# Mutating a nanobody against a Streptomyces thioredoxin domain-containing protein

The target is a thioredoxin domain-containing protein from Streptomyces, possibly a single domain of it: MDPGAREKAPALAGEDLDGRAVSLAGFHGQVVVLNVWGSWCAPCRAEADDLERLSRQTRGEGVRFLGINTRDRDRAAAQSFVRAHEVSFPSLHDPDGELLLRFPPAALNPQAIPSTLVIDRRGRIAVSIGGAVTAGQLRPLLDRVVEEGEG

The starting nanobody, numbered sequentially along its chain: QVQLQESGGGLVQAGGSLRLSCAASGNTSNIIVMGWYRQAPGKERELVASIIDRGPTNYADSVKGRFTISRDNAKNTVYLQMNSLKPEDTAVYYCAALGMGYYINFSTLNFKYQYWGQGTQVTVSS

Predicted starting complex, target first:
């Protein structure tokens, strides 16, 4: 979607899995990859290592990854997932799925987990992806948004 | 908007080759997925091949090893090289394109393509 036609990402703020404050607004000026996941989600496990690798590869390019951990009954289960896959980026804790409901319906299906969104430097939704994704599938889309600059 | 124009269709003997082209024109800056679909008489339209930007390609099982999709780096033009053609490849072939910002699902390739060409006929005789 052309930058001028993009909808703004909703306000996303709260605590990460360790209780620390985190917000999407805190990443303004950077490209953000949002990843919606749950520890209960087998396809989320399948993509986790690729997402972590891409996160590390792109950090020097003004890209940050932010997870949204949804519908985990037990925060400890989500923490175990993060440890098992050595996930280095923070995740907002969203046990009720409330944060997902703030997105425009065309951008995120709350029932389609995992989902990955690319948020441009001005906080707008540039790409929305349902289902598991590989680094090879995500990187070209991410690169296009990064190359837009301040756009 | 975006316009897609297919070319390269025609009549060919079984075992022969054709190369289809699809040129995108208009406001093409955000096109990220291009693909080829085909529809035989009395059948539903089916995916033949797709290419995401310069990255992954996907093929229907029925054409793997015989067809190759590619994209011109300097143009929004996609090609379908069709080798070892069979009578069952006879169909109208359609080019399709999808821009950034639309919902994409790589697991099922269930893209809601935004733009479609008018189609080009490929007929493979025995």
């Amino acid at each position: 979607m052309d930058p001028g036609a993009r909808e703004k990402a909703p306000a996303l703020a709260g605590e990460d899995l360790d209780g620390r404050a985190v917000s999407l607004a805190g990443f303004h000026g950077q490209v953000v990859v949002l990843n919606v996941w749950g520890s209960w989600c087998a396809p989320c496990r399948a993509e986790a290592d690729d997402l972590e690798r891409l996160s590390r590869q792109t950090r020097g390019e003004g890209v940050r990854f932010l997870g949204i951990n949804t519908r985990d009954r037990d925060r400890a289960a989500a923490q175990s997932f993060v440890r098992a896959h050595e996930v280095s980026f923070p995740s907002l804790h969203d046990p009720d799925g409330e944060l997902l409901l703030r997105f425009p319906p065309a951008a995120l299906n709350p029932q389609a987990i995992p989902s990955t969104l690319v948020i441009d430097r001005r906080g707008r939704i540039a790409v929305s992806i349902g289902g598991a994704v590989t680094a090879g599938q995500l990187r070209p889309l991410l690169d296009r948004v990064v190359e837009e600059g301040e756009g | 908007q975006v316009q897609l124009q297919e070319s390269g269709g025609g009549l060919v003997q079984a075992g022969g080759s054709l190369r289809l082209s699809c040129a995108a024109s208009g406001n093409t800056s955000n096109i990220i997925v291009m693909g080829w679909y085909r529809q035989a008489p009395g059948k539903e339209r089916e995916l033949v091949a797709s290419i995401i930007d310069r990255g992954p390609t996907n093929y229907a099982d029925s054409v793997k090893g015989r067809f190759t999709i590619s994209r011109d780096n300097a143009k929004n033009t996609v090609y379908l090289q069709m080798n070892s053609l069979k009578p069952e490849d006879t169909a109208v072939y359609y080019c399709a394109a999808l821009g950034m910002g639309y919902y994409i699902n790589f697991s099922t390739l269930n893209f809601k393509y935004q733009y479609w060409g008018q189609g080009t006929q490929v007929t493979v005789s025995s």

All structures and binding effects here are a computer model's predictions, presumably reasonable but never measured.

## CDR3 and the target strand

Mutant 1, p.Asp53Phe + p.Pro56Thr + p.Gly101Ile + p.Tyr102Ile, is predicted to bind more weakly than its parent, the starting nanobody. It removes the Asp53 carboxylate that pairs with target Arg144 and enlarges Gly101, whose backbone hydrogen-bonds to target Ala126. Its own placement is uncertain.

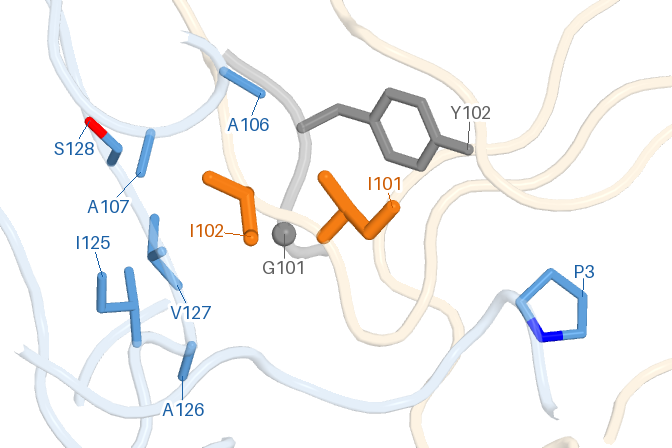
Binder mutations p.Gly101Ile + p.Tyr102Ile, with old side chains gray, new ones orange, and target residues, including Ala126 and Ser128, blue. The close-ups each come from a single predicted structure, whose polar contacts are dashed; a bond that most other predictions lack is treated as absent in the text.

With p.Asn30Asp + p.Pro56Tyr + p.Gly101Val + p.Tyr103Ser (mutant 2), computed binding goes down. Binder Asn30 hydrogen-bonds to target Asp2, so an aspartate here might be repelled, though no reliable complex is available to check.

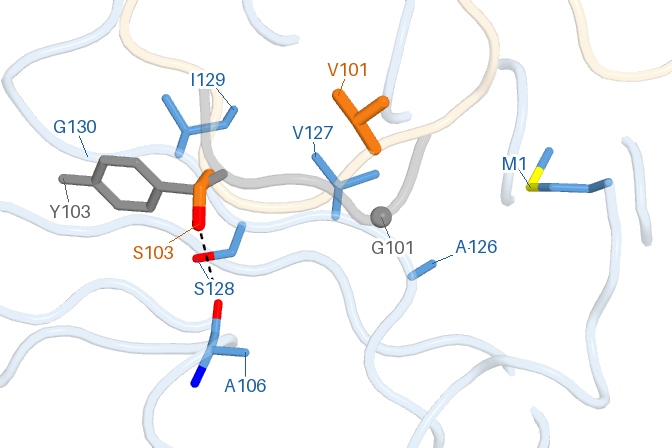
Mutations p.Gly101Val + p.Tyr103Ser with target Ala126 through Gly130.

Mutant 3, p.Tyr102Trp + p.Ser107Tyr, is a predicted loss. Binder Tyr102 only grazes target Ser128, and binder Ser107 skims target Gly131 and Ala132. Light contact need not mean room for larger rings, whose positions remain unclear.

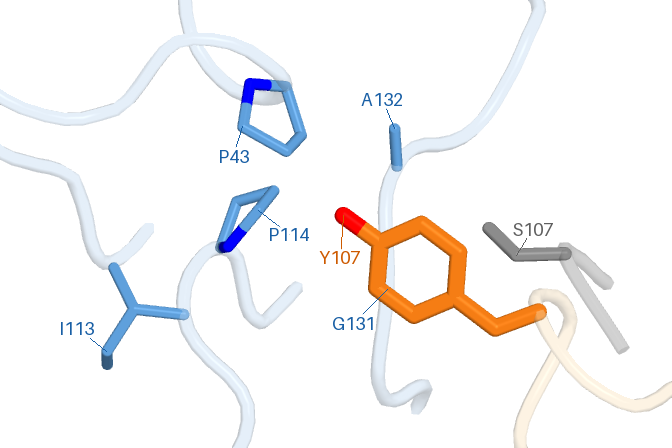
Mutation p.Ser107Tyr with target Pro43, Gly131 and Ala132.

In mutant 4, p.Gly101Trp alone is expected to hurt. The glycine lies backbone to backbone with target Ala126, and the mutant cannot be placed reliably. Such close pairing may need glycine's small size or flexibility.

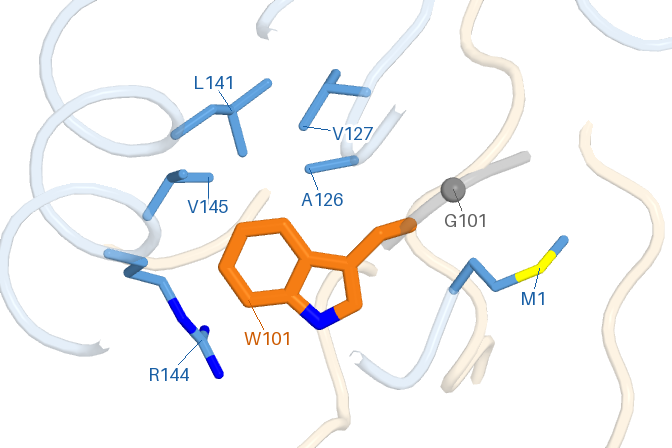
Mutation p.Gly101Trp with target Met1, Ala126 and Val127.

Mutant 5, p.Gly101Arg + p.Asn105Trp, is predicted to be deleterious. Besides replacing the glycine, it adds bulk where binder Asn105 rests against target Gly130. Either change could explain why no dependable complex emerges.

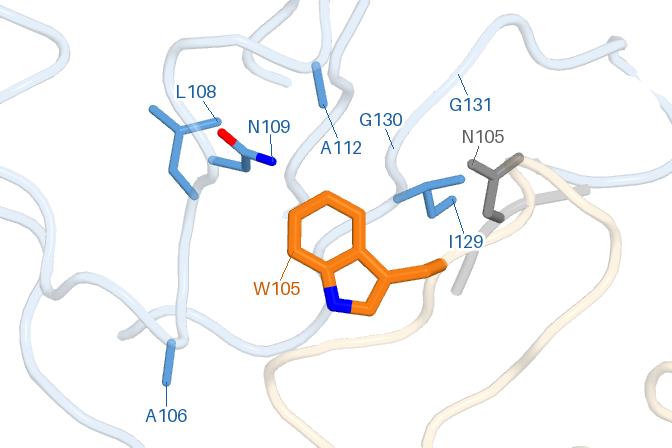
Mutation p.Asn105Trp with target Ala106, Asn109 and Gly130.

For mutant 6, p.Ile31Ala + p.Asp53Lys + p.Tyr102Asn + p.Ile104Leu, computed binding falls. The new geometry is uncertain, but lysine could repel target Arg144, and leucine might disturb the backbone bonds from binder position 104 to target Ser128 and Gly130.

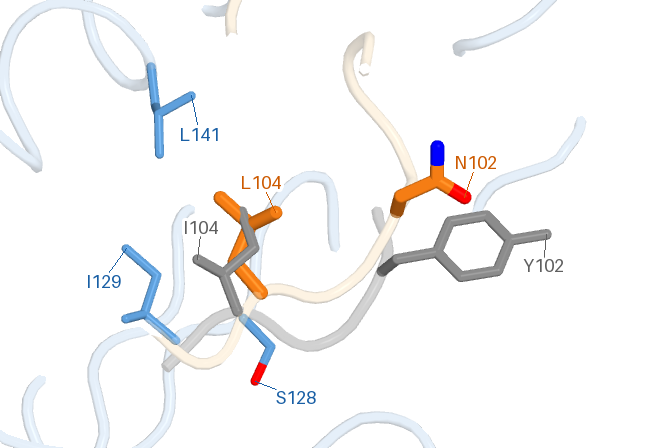
Mutations p.Tyr102Asn + p.Ile104Leu with target Ser128, Ile129 and Leu141.

## CDR3 side chains and their neighbors

Mutant 7, p.Tyr103His, is predicted to bind far more tightly and becomes the parent. Tyrosine leans on target Gly130, whereas histidine contacts target Ala106, hydrogen-bonds to its backbone, and pairs its own backbone with target Ser128. The smaller polar ring may let the loop settle differently: binder Gly101 switches its backbone bond from target Ala126 to Ser128, while binder Tyr102 and Ile32 reach target Met1 and Pro140, respectively.

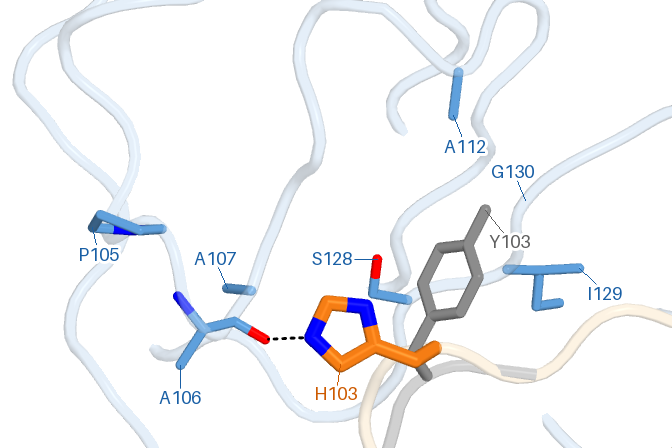
Mutation p.Tyr103His with target Ala106, Ser128 and Gly130.

Mutant 8, p.Ile31Leu + p.Met100Lys + p.Tyr102Phe + p.His103Ile, brings a large predicted loss. It introduces charge where binder Met100 meets target Val127, Leu141 and Arg144, and strips the hydrogen-bonding side-chain groups from binder Tyr102 and His103. Any of these could contribute, and the mutant's contacts cannot be assigned.

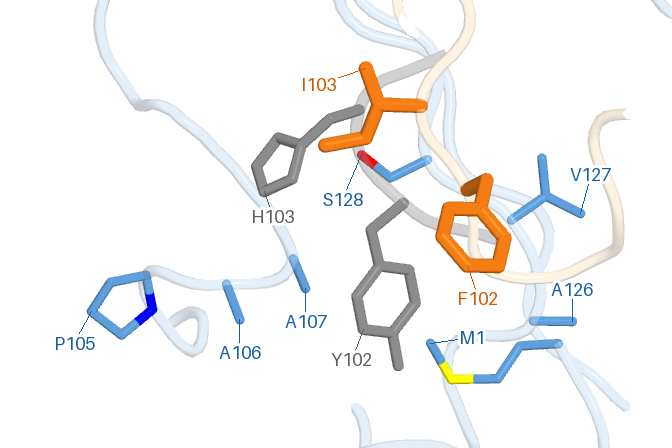
Mutations p.Tyr102Phe + p.His103Ile, overlaid on the parent's pose, with target Ala106 and Ser128.

On its own, p.Met100Leu (mutant 9) is expected to hurt. The backbone bond to target Met1 survives, but the shorter, branched leucine loses methionine's packing against target Val127, Leu141 and Arg144. Binder Ile52 also leaves target Gln137, although binder Gly101 regains its bond to target Ala126.

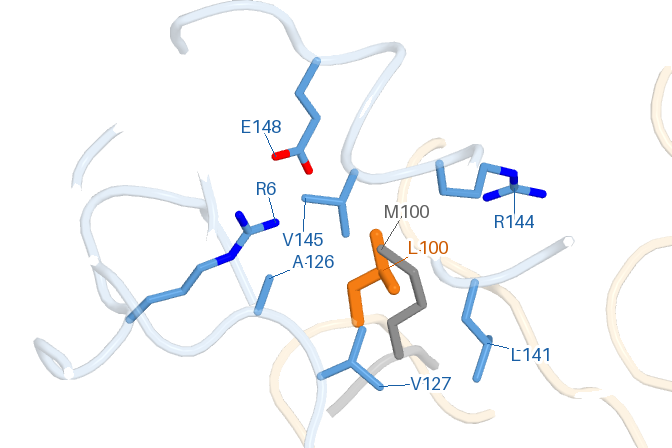
Mutation p.Met100Leu with target Val127, Leu141 and Arg144.

Mutant 10, p.Ile31Thr + p.Ile32Leu + p.Tyr102Arg + p.Phe106Met, is predicted to bind more weakly. Binder Arg102 lacks tyrosine's broad packing and its hydrogen bonds to the target backbone at Glu7 and Ile125. Binder Met106 gains a backbone bond to target Gly130 but gives up Val133 and Leu141. In CDR1, positions 31 and 32 lose target Arg144 and Pro140, respectively, so no single cause stands out.

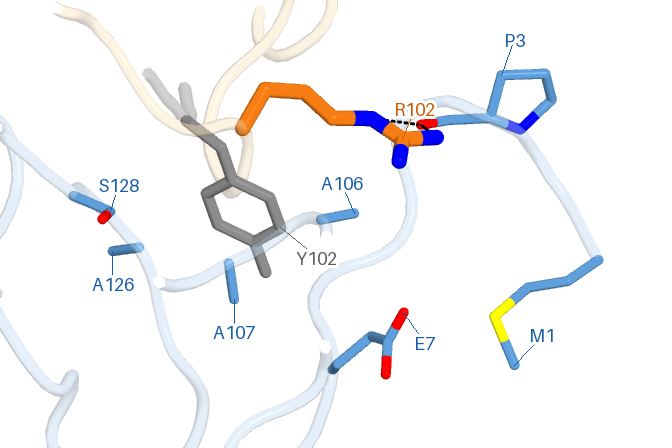
Mutation p.Tyr102Arg with target Pro3, Glu7 and Ser128.

With p.His103Glu + p.Phe106Leu (mutant 11), computed binding declines. Glutamate still reaches target Ala106, now backbone to backbone. Leucine keeps target Ile129 and Gln137 but, like methionine, misses Val133 and Leu141, suggesting that phenylalanine spans this patch better.

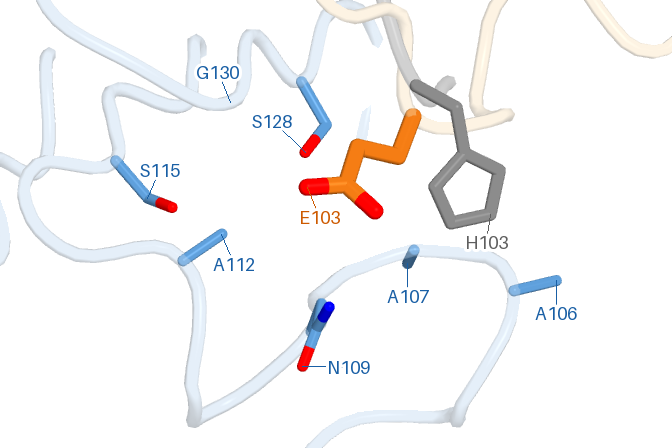
Mutation p.His103Glu with target Ala106 and Gly130.

Mutant 12, p.Gly99Pro + p.Met100Leu, is a predicted gain, and both mutations are carried forward. Binder Pro99 only brushes target Met1, but Leu100 now sits against target Val127 and Leu141. Since leucine alone is a predicted loss, proline probably helps by restricting the loop and positioning its neighbor.

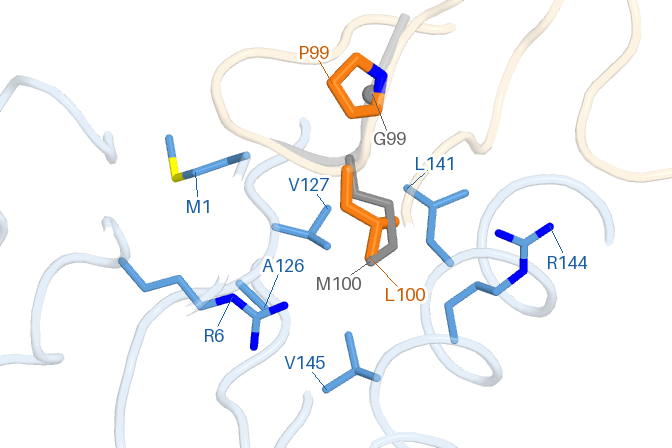
Mutations p.Gly99Pro + p.Met100Leu with target Met1, Val127 and Leu141.

In mutant 13, p.Tyr102Phe is predicted to be strongly deleterious. Removing the hydroxyl removes the hydrogen bonds to the target backbone at Glu7 and Ile125. The ring also loses its packing against target Ala106, Ala107 and Val127, and binder His103 loses its bond to target Ala106. The hydroxyl appears to anchor this arrangement of the loop.

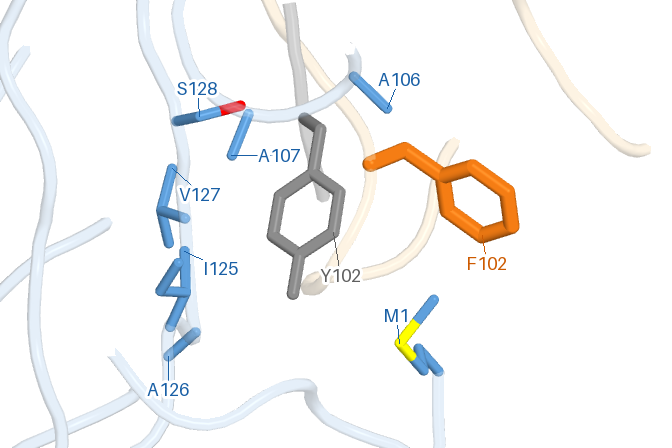
Mutation p.Tyr102Phe with target Met1, Ala106 and Ile125.

## The binder loops around the target helix and strand

Mutant 14, p.Val33Ile + p.Met34Asn + p.Arg54Gly + p.Lys112Asp, is predicted to be beneficial and becomes the parent. Among the new residues, only Gly54 reaches the target, lightly, at Pro140. Binder Pro56 gains contact with target Gln137, yet binder Tyr102 loses its bonds to target Glu7 and Ile125. The contacts do not explain the gain.

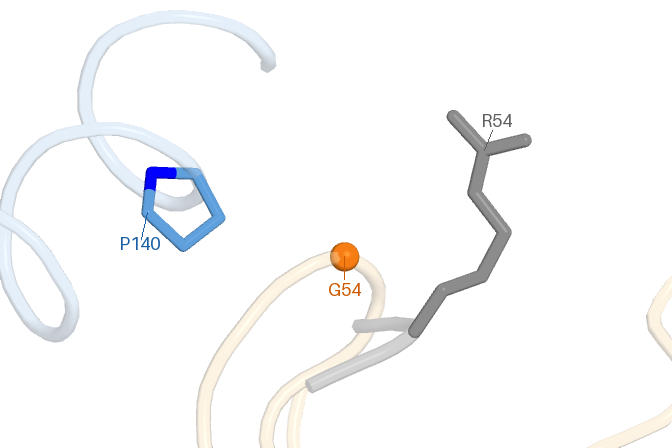
Mutation p.Arg54Gly with target Pro140.

Mutant 15, p.His103Tyr + p.Asp112Lys, is predicted to be roughly neutral. In this parent, histidine hydrogen-bonds to target Ser128 and touches Ile129; tyrosine instead lies along target Ser128, Ile129 and Gly130. Binder position 112 makes no lasting contact either way. Histidine's earlier advantage may depend on its surroundings, or the second mutation may mask it.

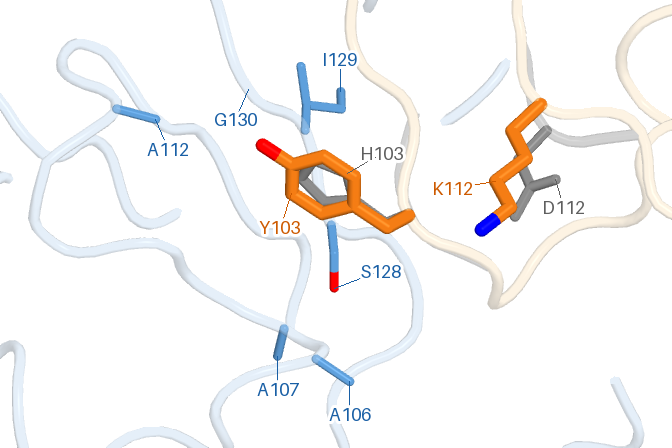
Mutations p.His103Tyr + p.Asp112Lys with target Ser128, Ile129 and Gly130.

For p.Asn30Gly + p.Leu100Phe + p.Phe106Pro + p.Asp112Arg (mutant 16), computed binding drops sharply. No trustworthy complex results, but proline lacks both the aromatic ring and the backbone NH of binder Phe106, which pairs with target Gly130. Binder Phe100 might also crowd target Val127.

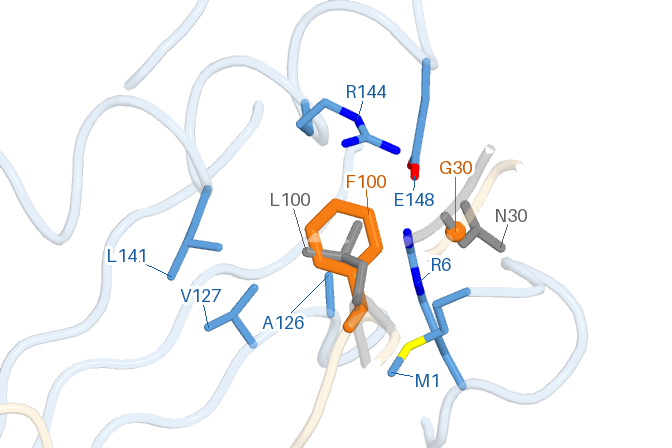
Mutations p.Asn30Gly + p.Leu100Phe with target Met1, Val127 and Arg144.

Mutant 17, p.Gly54Arg + p.Gly55Pro, is predicted to bind much more weakly. Both glycines merely skirt the target helix, whereas arginine rests on target Pro140 and forms a salt bridge with Asp143. These added contacts do not account for the loss; proline, which hardly meets the target, may strain the CDR2 backbone.

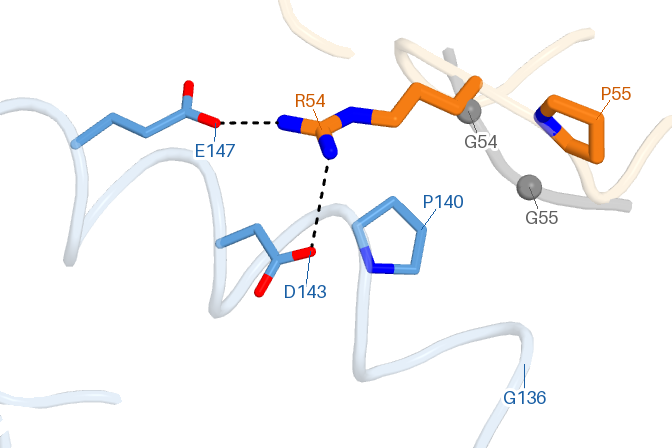
Mutations p.Gly54Arg + p.Gly55Pro with target Pro140 and Asp143.

In mutant 18, p.Ile52Phe is expected to hurt greatly. Isoleucine fits against target Gln137 and Pro140, while phenylalanine holds no stable contact, and binder Pro56 loses target Gln137 too. The ring is probably the wrong shape for this surface.

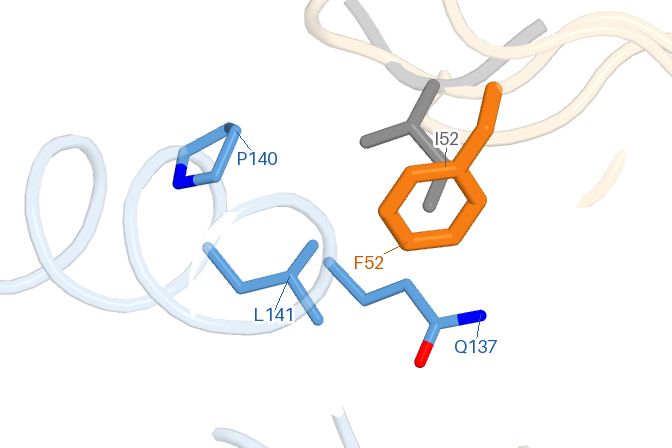
Mutation p.Ile52Phe with target Gln137, Pro140 and Leu141.

## The whole interface

The best design overall is mutant 14, predicted to bind far more tightly than the start. It carries p.Val33Ile + p.Met34Asn + p.Arg54Gly + p.Gly99Pro + p.Met100Leu + p.Tyr103His + p.Lys112Asp.

Its sequence is: QVQLQESGGGLVQAGGSLRLSCAASGNTSNIIINGWYRQAPGKERELVASIIDGGPTNYADSVKGRFTISRDNAKNTVYLQMNSLKPEDTAVYYCAALPLGYHINFSTLNFDYQYWGQGTQVTVSS

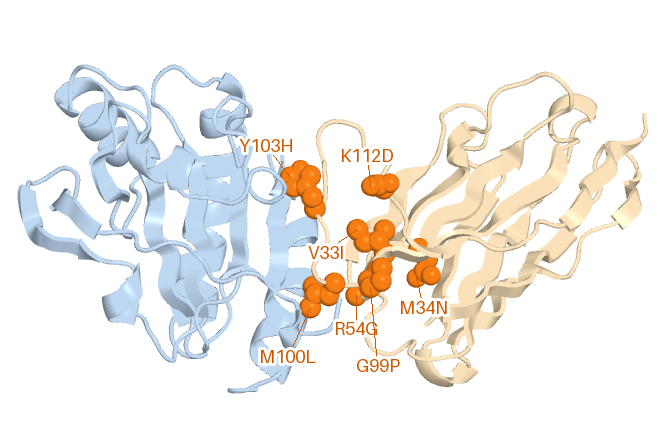
The final complex, with the target pale blue, the binder pale orange, and side chains that differ from the start as orange spheres.

The predictions favor a CDR3 that pairs its backbone with target Ala126 through Gly130, using binder Gly101, Ile104 and Phe106. Within that loop they favor glycine at 101, tyrosine at 102, and leucine at 100 when proline precedes it. Histidine suits 103, though its advantage may depend on context. Phenylalanine at 106 covers target Ile129, Val133 and Leu141, but is never varied alone.

Along the target helix, the favored design sets aliphatic binder Ile32 against target Leu141, and binder Ile52 against target Gln137 and Pro140. Target Arg144 is held by the binder's acidic Asp53 and the backbones of its Ser29 and Ile31.

The predictions argue most directly against bulk at binder position 101, losing the hydroxyl at 102, and phenylalanine at 52. Combined mutants add weaker warnings against replacing binder Asp53 or Phe106, or putting proline at 55.